# Fitting a minibinder to a bacterial host attachment protein

A phenylalanine on a beta strand marks this site on a bacterial host attachment protein. Around it lie a loop carrying a pair of lysines and a helical stretch near the end of the chain. Our starting point is a helical minibinder of 65 residues.

Target sequence: MIWVVNSNSIVCRIHEFYKKGAKLTLVKELQHPENKLKSGDLTADRPGHYQSSHAARGSYSQPSDPKEIKIDNFYREIAKDLDQERCKQSYDELIIIAPPHLNGLLFQHLDKHVKDLVINNIKKDLVHLPDHELIQFLATHAQFHTEI

Starting binder: SLFAELERRIENAKTSRQARRMIRFLLRMHHNYQGSPEITENQILELIFFAPDKYEMLKRQEEAQ

Every structure and outcome here is computed by a predictive model, and none is measured.

In the starting model, the binder's third helix makes most of the contacts, reaching target F17, the target's K19 to G21 loop and its helical stretch from H132 onward. The binder's second helix adds a few more. Each step makes one or two swaps in the binder and is compared with the working design, the best sequence so far.

## Step 1: L27S and E46H

Binder L27, in the second helix, rests on target T140. Binder E46, in the third, lies against target K20, forms a salt bridge with it and hydrogen bonds to the backbone of target G21. Do L27S and E46H tend to improve binding or spoil it?

Prediction: They spoil it badly.

The model finds no reliable placement for the binder. Losing a nonpolar contact or an acidic partner for the loop could each be responsible.

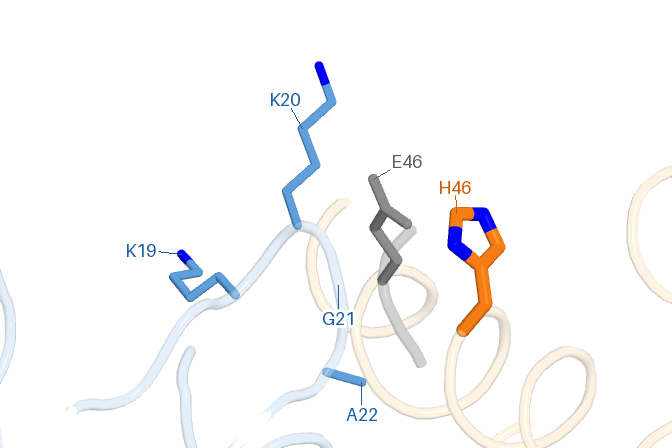
E46H beside target K19 to A22, with the old side chain gray, the new one orange and target residues blue, as in all the close-ups. Throughout, dashed lines are the polar contacts of just the one model drawn; only those that persist from model to model count as bonds in the text.

## Step 2: L45I

Binder L45, in the third helix, sits against target Q136. How would you characterise binding after L45I?

Prediction: Severely impaired.

No convincing complex emerges. Isoleucine is the same size as leucine but branches next to the backbone, which may suit both the helix and this contact less well.

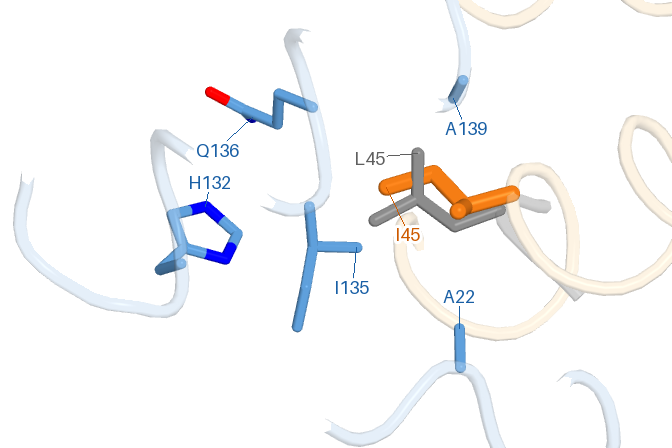
L45I near target A22, I135, Q136 and A139.

## Step 3: L45M and E46Q

Binder L45 leans on target Q136, while its neighbor E46 holds target K20 and G21. Do L45M and E46Q cost us anything in binding?

Prediction: Yes, a great deal.

The binder's position becomes uncertain. Methionine is more flexible than leucine, and glutamine keeps glutamate's length without its charge. Either change could matter.

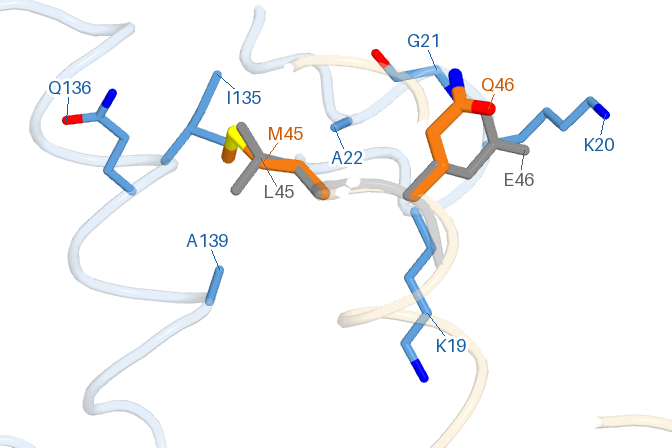
L45M and E46Q laid onto the earlier design's pose, near target K20, G21 and Q136.

## Step 4: E41S and F49M

In the third helix, binder E41 hydrogen bonds to target H132 and Q136. Binder F49 nestles among target F17, K19, A22, I135, L138, A139 and F144. Do E41S and F49M help binding or hurt it?

Prediction: They hurt it greatly.

The model cannot settle on a pose. Methionine may fill that largely nonpolar pocket less well than a flat ring, but serine also shortens the reach at position 41, so the blame stays unassigned.

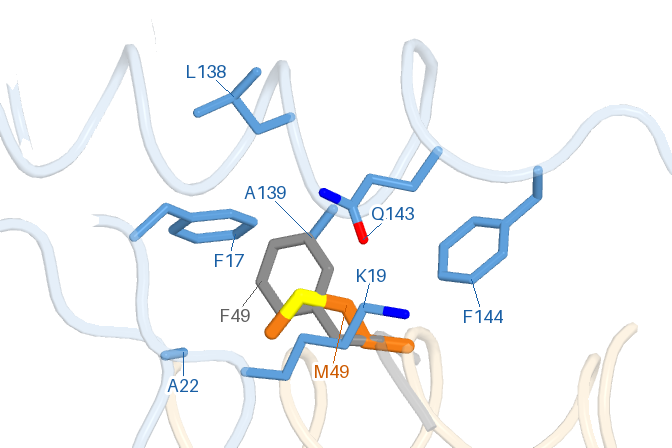
F49M among target F17, A22, L138 and A139.

## Step 5: E46D

Binder E46 meets both the side chain of target K20 and the backbone of target G21. What becomes of binding with E46D?

Prediction: It is sharply impaired.

There is no dependable pose to inspect. Aspartate keeps the charge but is one carbon shorter, suggesting that an acid needs enough reach to engage this loop. Its weaker preference for helices may contribute.

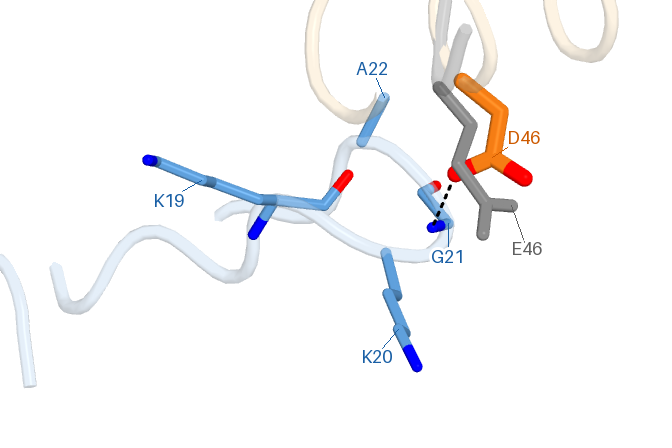
E46D beside target K20 and G21.

## Step 6: E41K

Binder E41 offers its carboxylate to target H132 and Q136 for hydrogen bonding. Is there a binding cost to E41K?

Prediction: Yes, binding weakens.

The lysine only grazes target Q136, and binder L45 loses its contact with that same residue. Lysine seems a poor substitute at this polar patch, though one swap cannot show that charge is the reason.

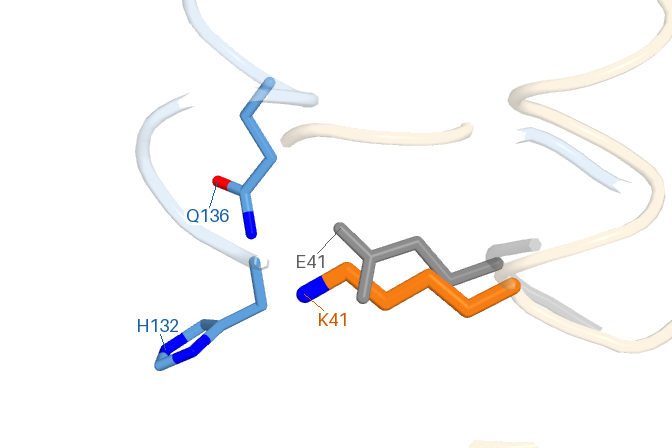
E41K facing target H132 and Q136.

## Step 7: H30L and N42T

Binder H30, in the second helix, rests against target Q136. Binder N42, in the third, hydrogen bonds to the backbone of target G21. Do H30L and N42T tend to improve binding or spoil it?

Prediction: They improve it.

L30 brushes target Q136, A139 and T140, while T42 settles against target G21 without the hydrogen bond. Binder L45 shifts from target Q136 to A22 and I135, and binder I23 from target I148 to F144. The less polar pair may let the helices seat better, though neither swap can take sole credit. Both join the working design.

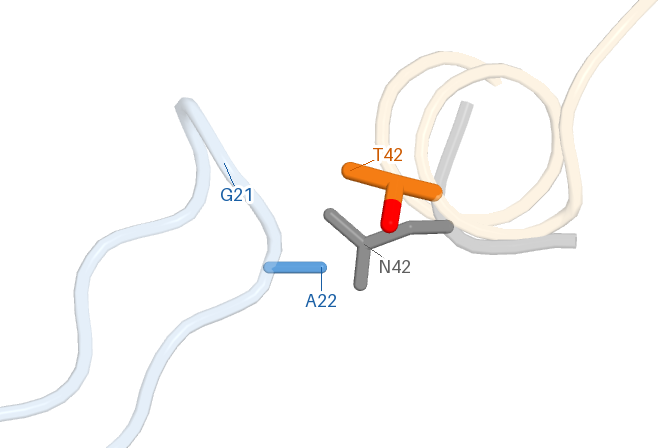
N42T next to target G21 and A22.

## Step 8: F49Y and D53N

Binder F49 occupies the pocket around target F17. One turn along, binder D53 forms a salt bridge with target K19. How does binding fare with F49Y and D53N?

Prediction: It is heavily impaired.

The model no longer places the binder with confidence. Tyrosine brings a hydroxyl to a mostly nonpolar pocket, and asparagine removes the charge opposite the lysine. Either could explain the loss.

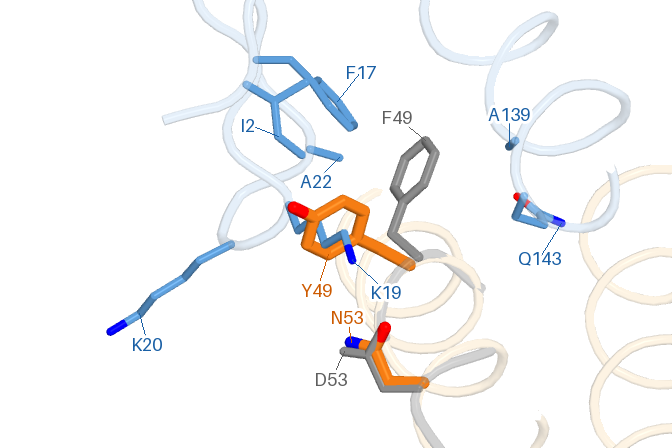
F49Y and D53N laid onto the earlier design's pose, near target F17, K19 and A139.

## Step 9: E46G and F50L

Binder E46 now lies against target K20 and G21, still bonded to the G21 backbone. Binder F50, a turn away, covers target K19 and K20. Do E46G and F50L cost any binding?

Prediction: Yes, much of it is lost.

G46 only skims target K19, K20 and A22, and L50 makes no consistent contact. A hydrogen bond from binder E56 to target T146 also disappears. Together, the smaller residues probably leave the loop poorly supported.

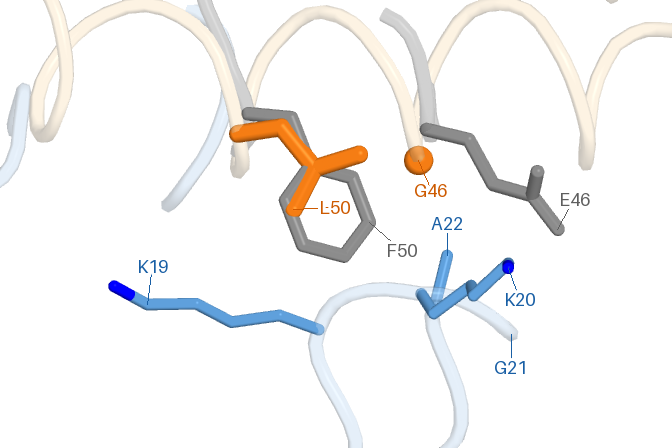
E46G and F50L opposite target K19 to A22.

## Step 10: F50H

The ring of binder F50 lies across target K19 and K20. Does F50H tend to improve binding or spoil it?

Prediction: It tends to spoil it.

Histidine keeps the contact with target K19 but misses K20, and binder E56 again loses its bond to target T146. Lysines have long hydrocarbon stems, which a broad nonpolar ring probably covers better than a smaller, polar one.

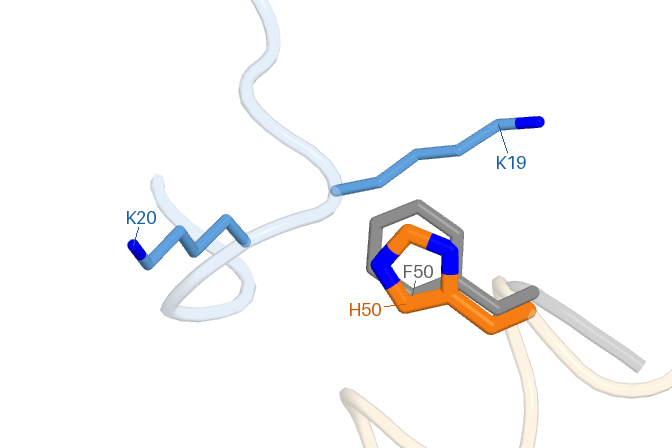
F50H against target K19 and K20.

## Step 11: P52Q

Binder P52 sits within the third helix and, in the working design, touches target Q143. How would you describe binding after P52Q?

Prediction: Improved.

Glutamine hydrogen bonds to the backbone of target A139 and rests on target H145. Binder E41, L45 and D53 gain packing against target H132, Q136 and K19 respectively, while binder L45, E46 and F50 give up packing on target A22, G21 and K19. The gain may come from the new polar contact, or from relieving the strain proline puts on a helix. P52Q is carried forward.

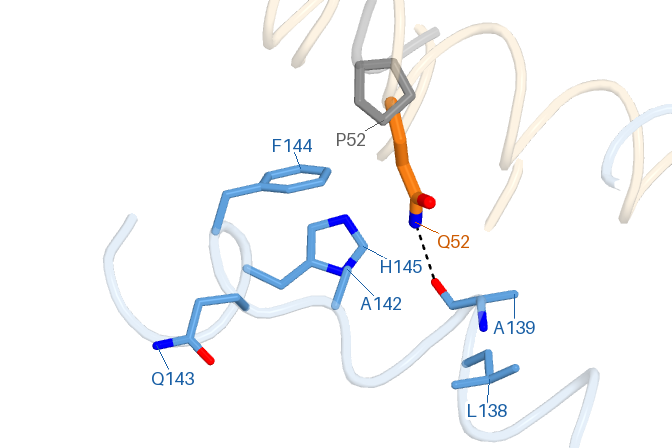
P52Q near target A139, Q143 and H145.

## Step 12: E41R

Binder E41 now lies against target H132 and hydrogen bonds to both it and target Q136. Does E41R cost us anything?

Prediction: No, binding holds about level.

Arginine makes only glancing contact with target Q136, but binder L30 gains a contact there and binder E56 reaches target F144. These may compensate. Positive charge alone thus seems not to explain the lysine result in step 6, although the working design has since changed. We keep E41.

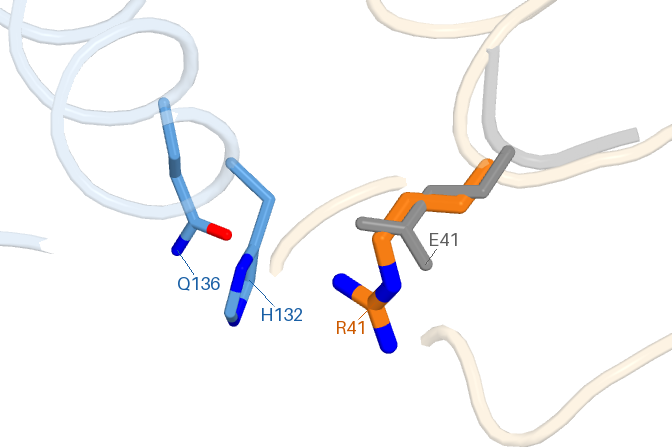
E41R facing target H132 and Q136.

## Step 13: Q52F

Binder Q52 bonds to the backbone of target A139 and touches target H145. Does Q52F tend to improve binding or spoil it?

Prediction: It spoils it severely.

The ring finds target A142 and I148 instead. New nonpolar contacts do not guarantee a better fit, and this spot may be ill suited to a bulky, rigid side chain with no polar tip.

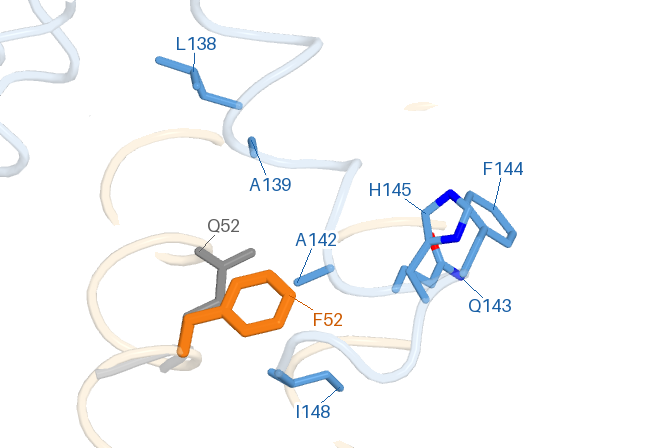
Q52F near target A139, A142, H145 and I148.

## Step 14: I23V and D53Q

Binder I23, in the second helix, is in only faint contact with target H145. Binder D53 lies against target K19 and pairs with its charge. What happens to binding with I23V and D53Q?

Prediction: It is greatly impaired.

No trustworthy pose remains. The lost salt bridge is a plausible cause, since position 23 touches so little, but valine could also disturb the binder's own packing.

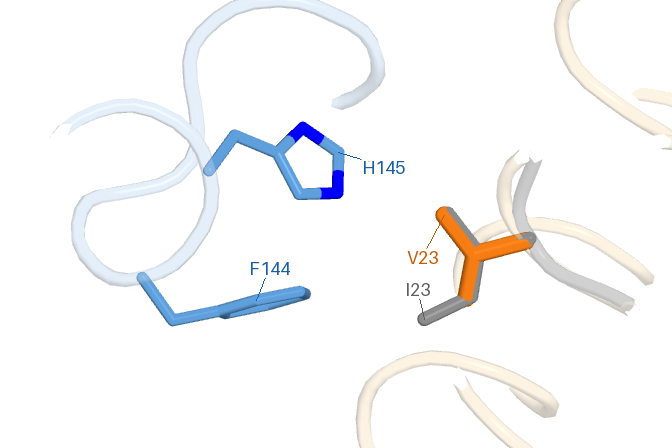
I23V laid onto the earlier design's pose, near target F144 and H145.

## Step 15: Q52E

Binder Q52 reaches target H145 and the backbone of target A139. Do we pay for Q52E in binding?

Prediction: No, binding stays about the same.

Glutamate only brushes target A139 and A142, and the hydrogen bond is gone. That bond therefore looks dispensable. A flexible, polar residue that suits a helix may be what matters here. Q52 stays in the working design.

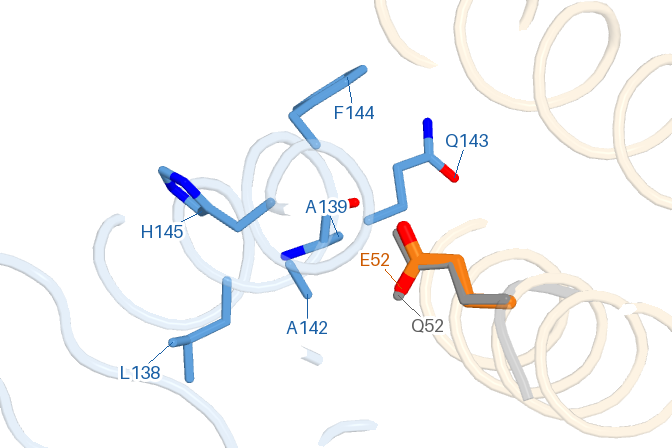
Q52E near target A139, A142 and H145.

## Step 16: L27K

Binder L27 lends a nonpolar surface to target T140. Does L27K strengthen binding or weaken it?

Prediction: It weakens it.

Lysine still lies against target T140 and adds a hydrogen bond to its backbone, while binder L45 regains target A22. These contacts do not explain the decline. One possibility is the cost of partly burying a charge.

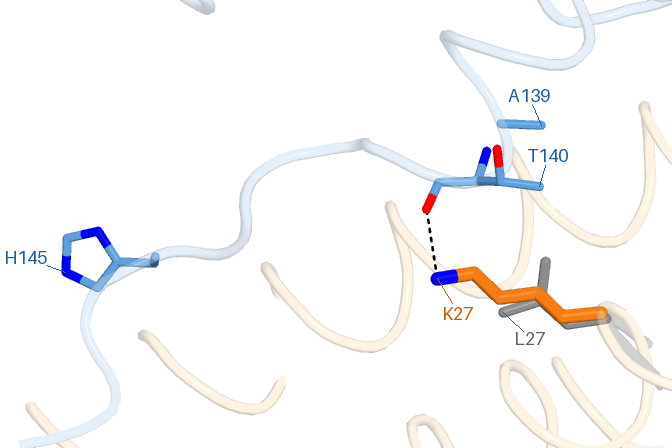
L27K beside target A139, T140 and H145.

## Step 17: E46W and E56Q

Binder E46 rests on target K20 and bonds to the backbone of target G21. Binder E56, farther along the helix, scarcely reaches target F144. How would you characterise binding with E46W and E56Q?

Prediction: Badly impaired.

The model loses confidence in the binder's placement. A large ring replacing glutamate at the loop is the likelier cause, given the earlier results at position 46, but E56Q cannot be ruled out.

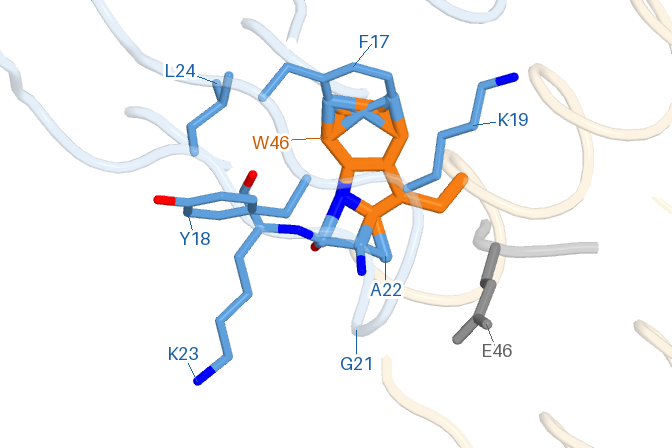
E46W near target K19, G21 and A22.

## Step 18: I23L and L45F

Binder I23 just grazes target H145, and binder L45 sits on target Q136. Do I23L and L45F cost any binding?

Prediction: No, binding is roughly unchanged.

L23 meets target I148, and F45 spreads across target A22, H132, I135, Q136 and A139. Binder E41, however, loses its packing on target H132 and its bond to target Q136, which may offset the gains. Since a ring fits at position 45, isoleucine's trouble there was probably shape rather than size. Neither swap is kept.

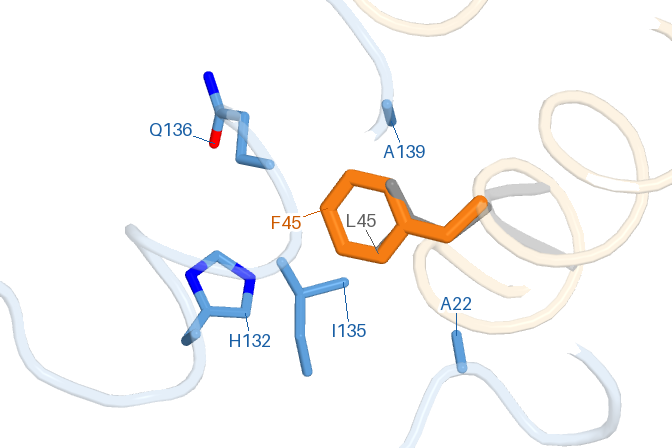
L45F among target A22, H132, I135, Q136 and A139.

## Step 19: L27F and D53S

Binder L27 rests on target T140, and binder D53 holds its salt bridge to target K19. Do L27F and D53S tend to improve binding or spoil it?

Prediction: They spoil it by a wide margin.

The model offers no firm pose. Phenylalanine may crowd target T140, and serine cannot supply the charge opposite target K19. The two effects cannot be separated.

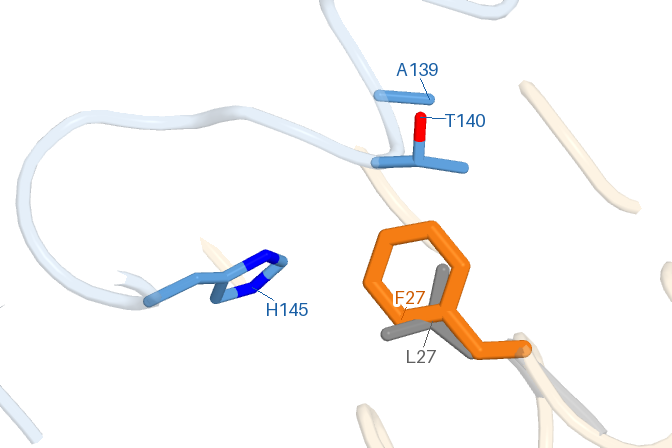
L27F laid onto the earlier design's pose, near target A139, T140 and H145.

## The best design

The best design carries H30L, N42T and P52Q. It is predicted to bind far better than the start, with a confidently modelled interface.

Final binder: SLFAELERRIENAKTSRQARRMIRFLLRMLHNYQGSPEITETQILELIFFAQDKYEMLKRQEEAQ

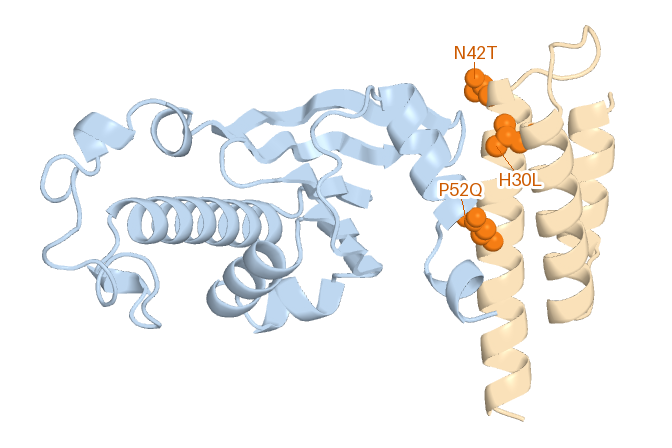
The final complex, with the target pale blue, the binder pale orange and the side chains that differ from the start as orange spheres.

## What this target wants

The predictions favor a helix that sets F49 in the pocket formed by target F17, A22, I135, L138 and A139, with binder I48 alongside on A139. At the target's lysine loop, they favor a full-length glutamate at binder position 46, phenylalanine at 50 and aspartate at 53. Every variant altering F49 or D53 fares far worse, though always with a second swap, so their individual importance is inferred.

Along the target's helical stretch, the predictions favor leucine at binder position 27 against T140, leucine at 45 against Q136, and glutamine or glutamate at 52. Glutamate at 41 suits target H132 and Q136, although arginine does about as well. Phenylalanine at 45 is tolerated alongside I23L, and L30 and T42 are favored as a pair.

The predictions argue against shortening E46, isoleucine at 45, histidine at 50, lysine at 27 or 41, and proline or phenylalanine at 52. Here, a side chain's reach and shape appear to matter more than simply adding contacts.